Interviewer: A phenylalanine sits in a loop of our target, a DUF4905 domain-containing protein from Sphingobacterium, with a nanobody's side chains gathered around it.

The target reads: MANQIISKAFNALFTYPIWRIEVDATHRLIAIETRNPDDTFPYFNVITFEGDQVLRDFRGISKEWVLAGIQCQKLVLKKISSHSPSDAGIQVVDCYDPTQQETWFNYIFLGMADQRIILRPKMIEDGLQQFLNLNTMTMEAKNDRSVKPFDSSIVYPVIYNGKIPQFLADFTMDDEVWINVLNDYFIWAFYEKTNNNHFQIRIVRSTKDELLESAVVVSQLSLKFFSIYFMVGKQIFLLTDNKREFVSYLV

The starting nanobody reads: QVQLQESGGGLVQAGGSLRLSCAASGRTFSIKIMGWFRQAPGKEREFVAAILLSGGRTNYADSVKGRFTISRDNAKNTVYLQMNSLKPEDTAVYYCAANDYALLGIGFYYWGQGTQVTVSS

Backbone model:
Amino acid sequence: MANQIISKAFNALFTYPIWRIEVDATHRLIAIETRNPDDTFPYFNVITFEGDQVLRDFRGISKEWVLAGIQCQKLVLKKISSHSPSDAGIQVVDCYDPTQQETWFNYIFLGMADQRIILRPKMIEDGLQQFLNLNTMTMEAKNDRSVKPFDSSIVYPVIYNGKIPQFLADFTMDDEVWINVLNDYFIWAFYEKTNNNHFQIRIVRSTKDELLESAVVVSQLSLKFFSIYFMVGKQIFLLTDNKREFVSYLV
Amino acid sequence: QVQLQESGGGLVQAGGSLRLSCAASGRTFSIKIMGWFRQAPGKEREFVAAILLSGGRTNYADSVKGRFTISRDNAKNTVYLQMNSLKPEDTAVYYCAANDYALLGIGFYYWGQGTQVTVSS
């Protein structure tokens, strides 16, 4: 039996279609915003990299609240509005005990830094930025230069524009071929047409010169996604046709 | 936080061409994807085309592939939809949409007011 590395890690089904995904690679948690298609109301979920459910269908404050990030085992939500450029609102929820939460209606989310939220008060011009420390849940002046930028560790594959290697020549690729590089090998991804209206996603592991393994990881698609997958470490993550299933493979 | 303004809609004969524009303002540095949706009377809003502002990758609905081209001008924070070989079925209100999240999601958070395109037979 050949060494088979490409293997399913999980298949998770959510109540509503997925709208946004954020990753805490350090704690191996994934935050997933879903929305009820009838009224677009948001529900937030957290799972492990093994697919275990940590938080299910945490109800957003209103339709204007969106997933901003996940760090330090805290779910970070922010308010947005198409009607006001200065809309304010930040909510931080403990992933494992959602009764441990705080909400600030007078702060504007500006971004994430390592273990911190970057924010400013709504009523003060952009020059007064602060940190919220996600470990202590306390406000800090934004003057500590040792604070690093946030790194989600998400890697997106890129479209391969070179000459298709001979070891891929026998596959019936539909449109673009996607590539990632992992240590000693390459991960190729592409759609294959299975009938007039359906596609499947194939993943291929290879060396520079040689095919090592291939597997179909998603099938019976009637649509193609903007990116074929995303990767954290050696794990890839994909959506399916109904956009409620979140599938993961070790590669 | 982001405002979108469409322009370029109008009346055109079947087989004709039209170019829509969508200008973004506000916190435009955060925008990663812009795109177009359309809604005909009595029908659900449907995806038309989208473009990643970084790198310029595009995606099209099957019904418009080969006829419509989405493009961008990052200096002006503007995307364009060139619509060629127009059909009466293309008649709809066209909405510009934008997102500050680039990949793998399905939702668009920011929307314009829409611009009417009418294709006469």

What surrounds it?

Designer: That is target Phe226, met by binder Ile33 from CDR1 and Ala50, Leu52 and Asn59 from CDR2. The binder's CDR3 covers another patch, around target Trp19 and Arg20. Numbering is sequential along each chain, with no antibody scheme. Every structure and outcome here is computed, and none is measured. The best design so far is the template, initially this one.

Interviewer: Does the Leu52Val, Tyr101Leu mutant retain less predicted affinity than the template?

Designer: Yes, far less, and no reliable pose emerges. In the template, Leu52 rests on target Phe226, while Tyr101 lies against target Arg20 and hydrogen-bonds to the Ile21 backbone. Valine is shorter and leucine lacks a hydroxyl, but either edit could be responsible.

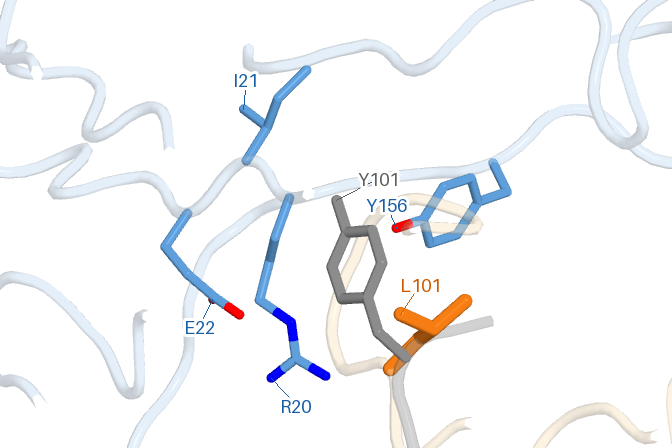
Tyr101Leu laid onto the template's pose near target Arg20 and Ile21, with the old side chain gray, the new one orange and target residues blue. These views use one predicted model apiece and draw its polar contacts as dashes; some don't hold up in repeat predictions, and the text doesn't count them.

Interviewer: Say what Asn59Tyr with Tyr101Met does to the interaction.

Designer: It loosens it greatly in the prediction, leaving the placement uncertain. A bulky ring at 59 may crowd target Phe226, and methionine cannot reproduce Tyr101's hydrogen bond. The effects are inseparable here.

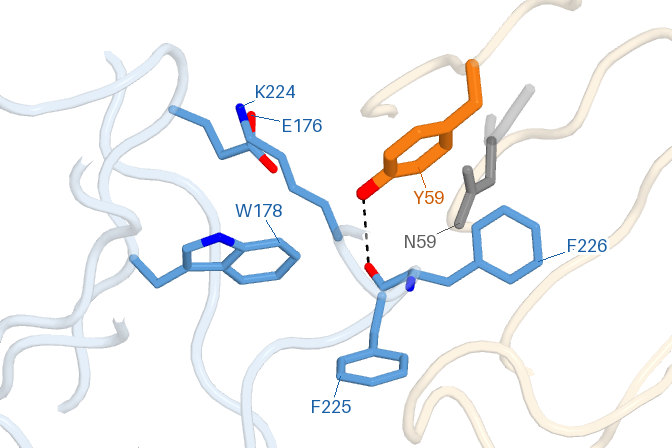
Asn59Tyr near target Lys224, Phe225 and Phe226.

Interviewer: Suppose someone swaps in Leu52Tyr and Asn59Asp. Is that an upgrade?

Designer: No, a large predicted downgrade, without a trustworthy pose. Both original residues touch target Phe226, so added bulk and a negative charge may suit that hydrophobic spot poorly.

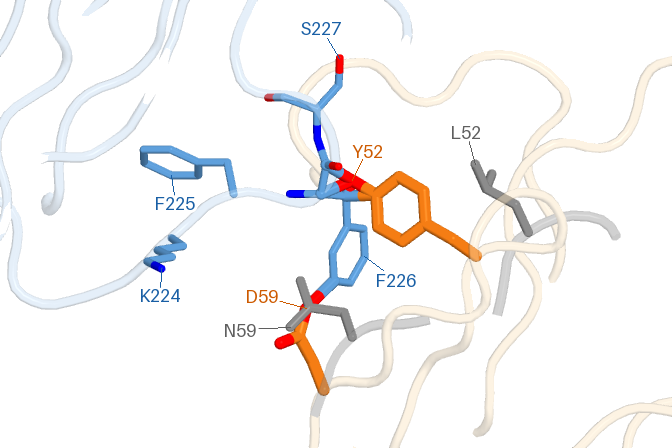
Asn59Asp and Leu52Tyr near target Lys224 and Phe226.

Interviewer: Does Leu52Tyr with Leu103Asn retain less affinity?

Designer: Yes, far less is expected, and the binder finds no settled position. Leu103, which lies against target Tyr156, becomes polar. Tyrosine at 52 is again under suspicion, though it never appears alone.

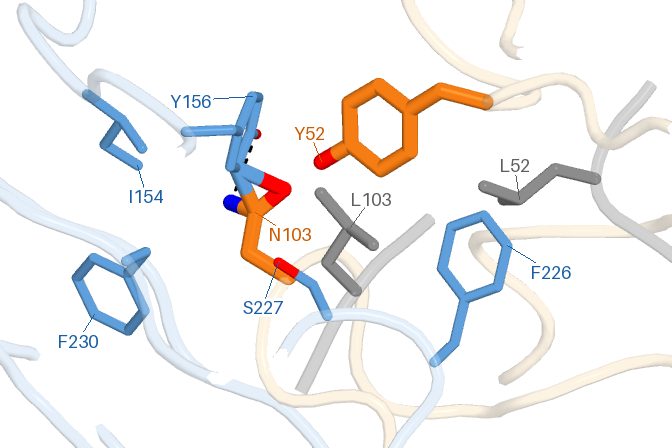
Leu103Asn and Leu52Tyr near target Tyr156 and Phe226.

Interviewer: What do Tyr101Ser and Ile106Val do to the interaction?

Designer: Nothing notable; the modelled interaction holds and the template stays. Ser101 makes no lasting contact, and Val106 keeps target Trp19 while losing Ile18 and Lys243. Tyr101's ring and hydrogen bond therefore seem dispensable, at least in this pairing.

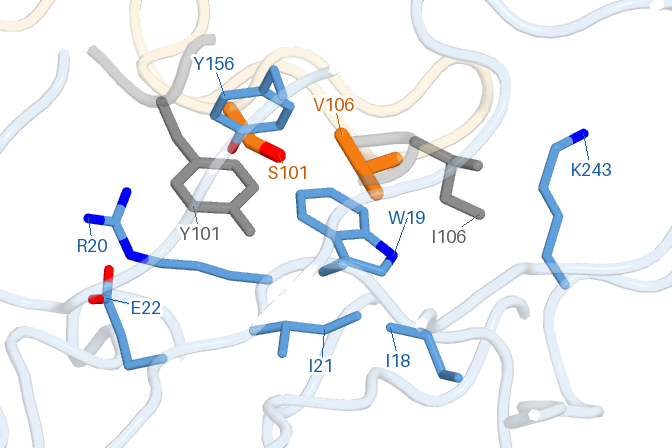
Ile106Val and Tyr101Ser near target Trp19, Arg20 and Ile21.

Interviewer: Would Ala102Ser with Phe108Tyr be an upgrade?

Designer: Yes, a predicted upgrade, and it becomes the template. Each edit adds a hydroxyl in CDR3, yet Ser102 loses alanine's faint touch on target Phe226, and Tyr108 only grazes target Trp19, as before. Binder Asn59 gains a hydrogen bond to the target's Lys224 backbone, so the benefit may be indirect.

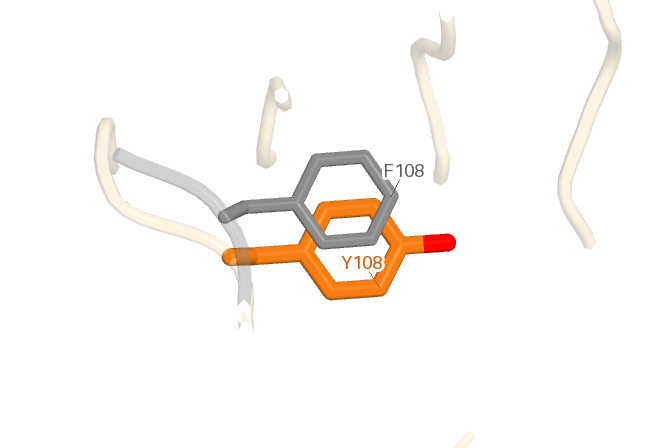
Phe108Tyr, with no target residue close enough to be drawn.

Interviewer: Does Tyr109His retain less affinity than this template?

Designer: Yes, less by prediction. Tyr109 in CDR3 packs against target Trp19, Arg20, Glu33 and Val66, hydrogen-bonding to Arg20 and Glu33. Histidine keeps the packing and the Glu33 bond but loses the Arg20 bond, suggesting that tyrosine's reach and hydroxyl matter. Binder Arg57 also leaves target Ile159.

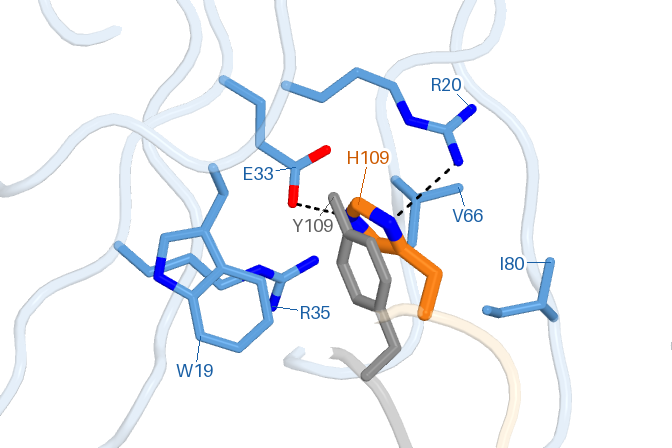
Tyr109His near target Trp19, Arg20, Glu33 and Val66.

Interviewer: Say what Ile33Phe with Tyr109Glu does.

Designer: It sharply loosens the computed interaction, and no dependable pose remains. Glutamate removes the ring at 109 and could repel target Glu33. Phenylalanine may also be too large where binder Ile33 meets target Phe226.

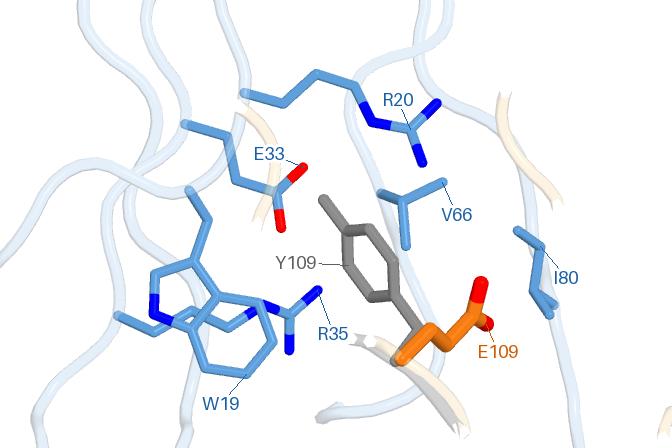
Tyr109Glu laid onto the template's pose near target Arg20 and Glu33.

Interviewer: Suppose Asn99Thr and Ile106Val go in. An upgrade?

Designer: Yes, in the prediction, and both carry forward. Position 99 has no stable target contact either way. Ile106 packs against target Ile18, Trp19, Phe225, Leu239 and Lys243, whereas valine merely brushes Trp19 and Lys243. Those contacts don't explain the gain; a change in CDR3 shape is one possibility.

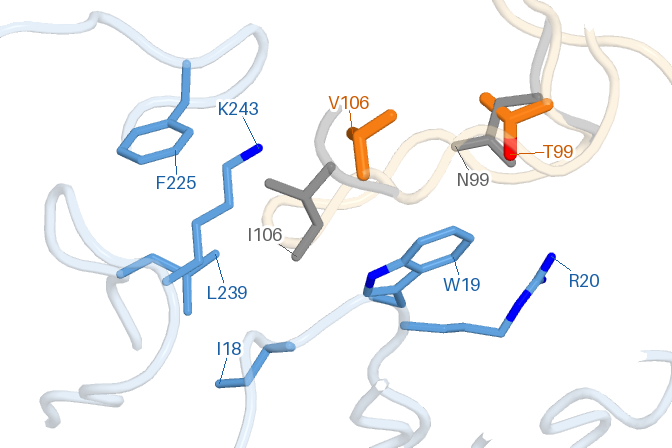
Ile106Val and Asn99Thr near target Ile18, Trp19 and Lys243.

Interviewer: Does Asp100Gln retain less affinity?

Designer: Yes, far less is predicted, with no convincing pose. Binder Asp100 forms a salt bridge with target Arg20, which neutral glutamine cannot do. As the only edit, it points strongly to that charge pairing as an anchor.

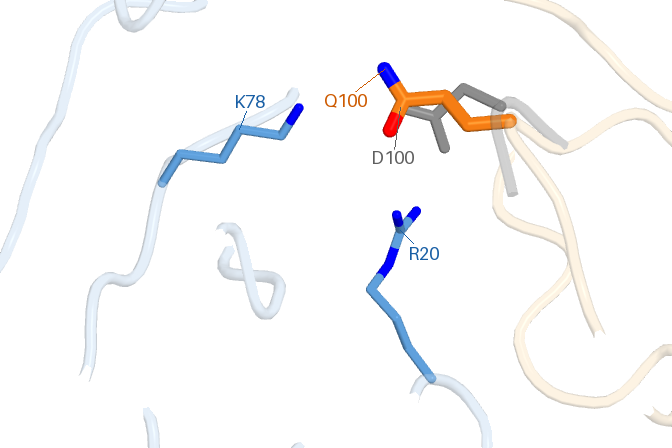
Asp100Gln laid onto the template's pose near target Arg20 and Lys78.

Interviewer: What does Arg57Lys do to the interaction?

Designer: Little; predicted binding holds, and the template keeps arginine. Arg57 in CDR2 lies against target Ile159, Trp178 and Phe226 and hydrogen-bonds to the Phe226 backbone. Lysine retains the Phe226 packing and trades the rest for a salt bridge with target Glu176, apparently an even exchange.

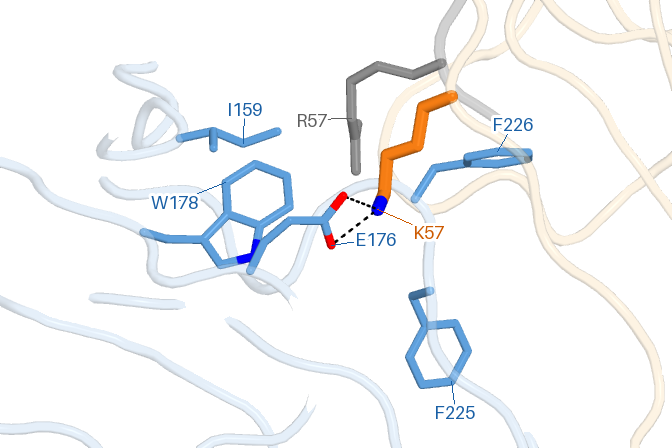
Arg57Lys near target Glu176, Trp178 and Phe226.

Interviewer: Would swapping in Arg27Ile and Tyr109Ile be an upgrade?

Designer: No, a steep predicted downgrade, with the pose unresolved. Removing Arg27 from CDR1 should ease repulsion from nearby target Arg120, but isoleucine at 109 cannot hydrogen-bond to target Arg20 or Glu33. Given the histidine mutant, I suspect 109, though the pair cannot establish that.

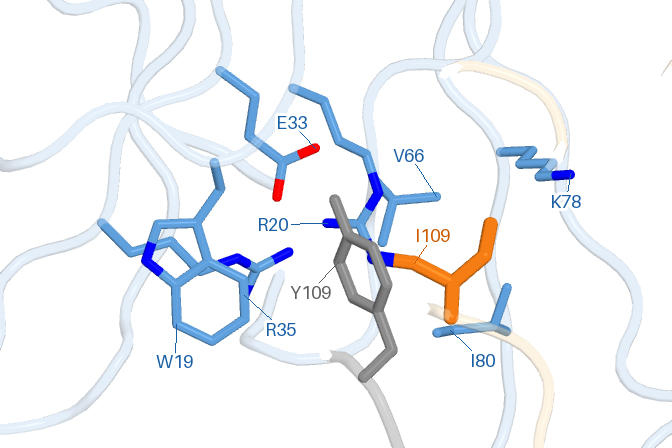
Tyr109Ile near target Trp19, Arg20 and Glu33.

Interviewer: Does Tyr108Gly with Tyr110Phe retain less affinity?

Designer: Yes, far less in the model, which cannot place the binder reliably. Tyr108 only skims target Trp19, and Tyr110 leans on target Ile80, as phenylalanine plausibly could. Glycine might make CDR3 too flexible, but the contacts leave the cause open.

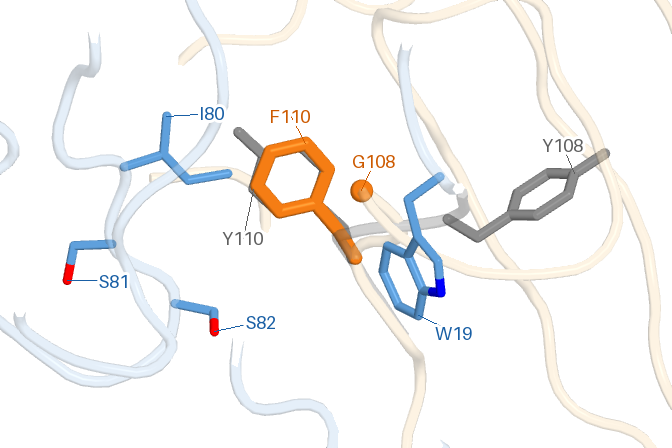
Tyr110Phe and Tyr108Gly laid onto the template's pose near target Trp19 and Ile80.

Interviewer: Say what Gly105Arg does.

Designer: It loosens the predicted interaction. Gly105 sits lightly against target Trp19, Arg20 and Leu239, while arginine finds no steady partner. Binder Gly107 loses its backbone hydrogen bond with Trp19, although binder Gln1 gains one to target Asp87. A long, positive side chain near Arg20 probably displaces the loop.

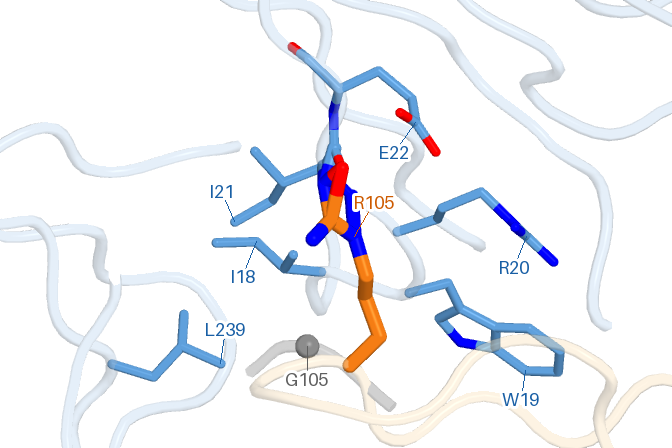
Gly105Arg near target Trp19, Arg20 and Leu239.

Interviewer: Suppose someone swaps in Leu103Gly. Is that an upgrade?

Designer: Yes, a predicted upgrade, and the new template. Leucine's packing on target Ile154 and Tyr156 gives way to light contact with Tyr156 and Ser227, and the bond from binder Gly107 to target Trp19 goes. However, binder Leu104 reaches target Phe237, the binder's Ser102 backbone hydrogen-bonds to target Ser227, and framework Phe47 meets target Leu223. Glycine seems to let its neighbours settle better.

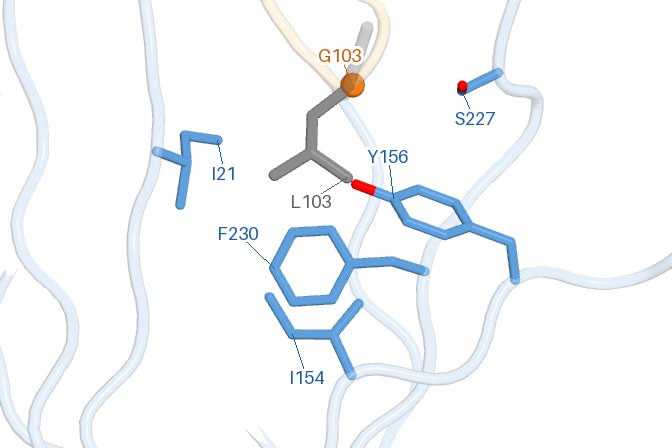
Leu103Gly near target Ile154, Tyr156 and Ser227.

Interviewer: Does Ile33Thr with Asn59Val retain less affinity?

Designer: Yes, less is expected. Both still touch target Phe226, but threonine is less hydrophobic and valine loses the hydrogen bond to the target's Lys224 backbone. Binder Leu104 also leaves target Phe237. A new salt bridge from binder Asp100 to target Lys78 and the restored Gly107 bond to Trp19 apparently don't compensate.

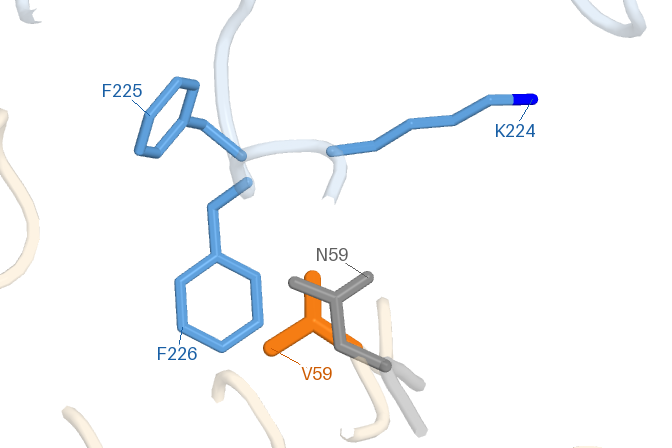
Asn59Val near target Lys224 and Phe226.

Interviewer: What do Asp100Gln and Gly105Leu do to the interaction?

Designer: They loosen it greatly in the prediction, leaving no credible pose. Glutamine again forfeits the salt bridge to target Arg20. Leucine may crowd the space where glycine grazes target Ile18, Trp19 and Leu239, but Asp100Gln alone is already very damaging on an earlier template.

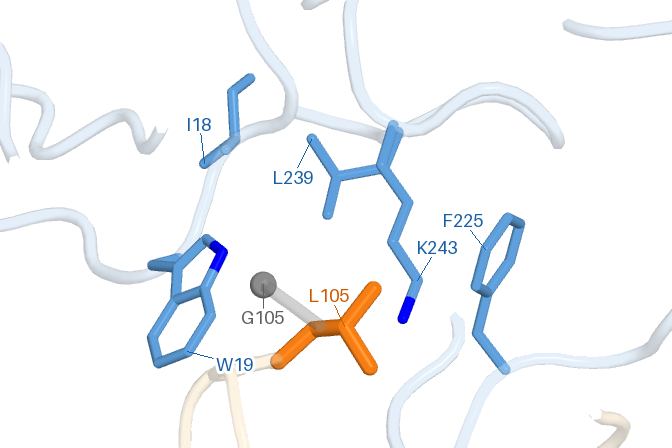
Gly105Leu near target Ile18, Trp19 and Leu239.

Interviewer: Which design comes out best?

Designer: The one carrying Asn99Thr, Ala102Ser, Leu103Gly, Ile106Val and Phe108Tyr. It is predicted to bind far better than the start, with a confidently modelled interface.

Its sequence is: QVQLQESGGGLVQAGGSLRLSCAASGRTFSIKIMGWFRQAPGKEREFVAAILLSGGRTNYADSVKGRFTISRDNAKNTVYLQMNSLKPEDTAVYYCAATDYSGLGVGYYYWGQGTQVTVSS

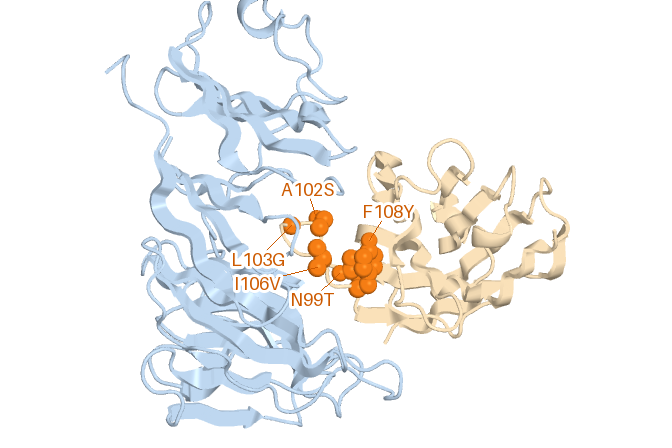
The whole final complex, target pale blue and binder pale orange, with side chains that differ from the start as orange spheres.

Interviewer: What does this target want from a binder?

Designer: Around target Arg20, the predictions favor a negative charge at binder position 100 and a tyrosine at 109 that bonds to both Arg20 and Glu33. Around target Phe226, they favor medium-sized hydrophobic residues at 33 and 52, with asparagine at 59 reaching the Lys224 backbone, though that evidence comes from paired edits. Arginine or lysine serves at 57.

In CDR3 they favor glycine at 103 and 105, flanking a Leu104 that nestles against target Phe230, Phe237 and Leu239. They disfavor neutralizing Asp100, replacing Tyr109, putting arginine at 105 and, less certainly, crowding Phe226 with aromatic rings. A smaller side chain can serve better when it lets the rest of the loop fit.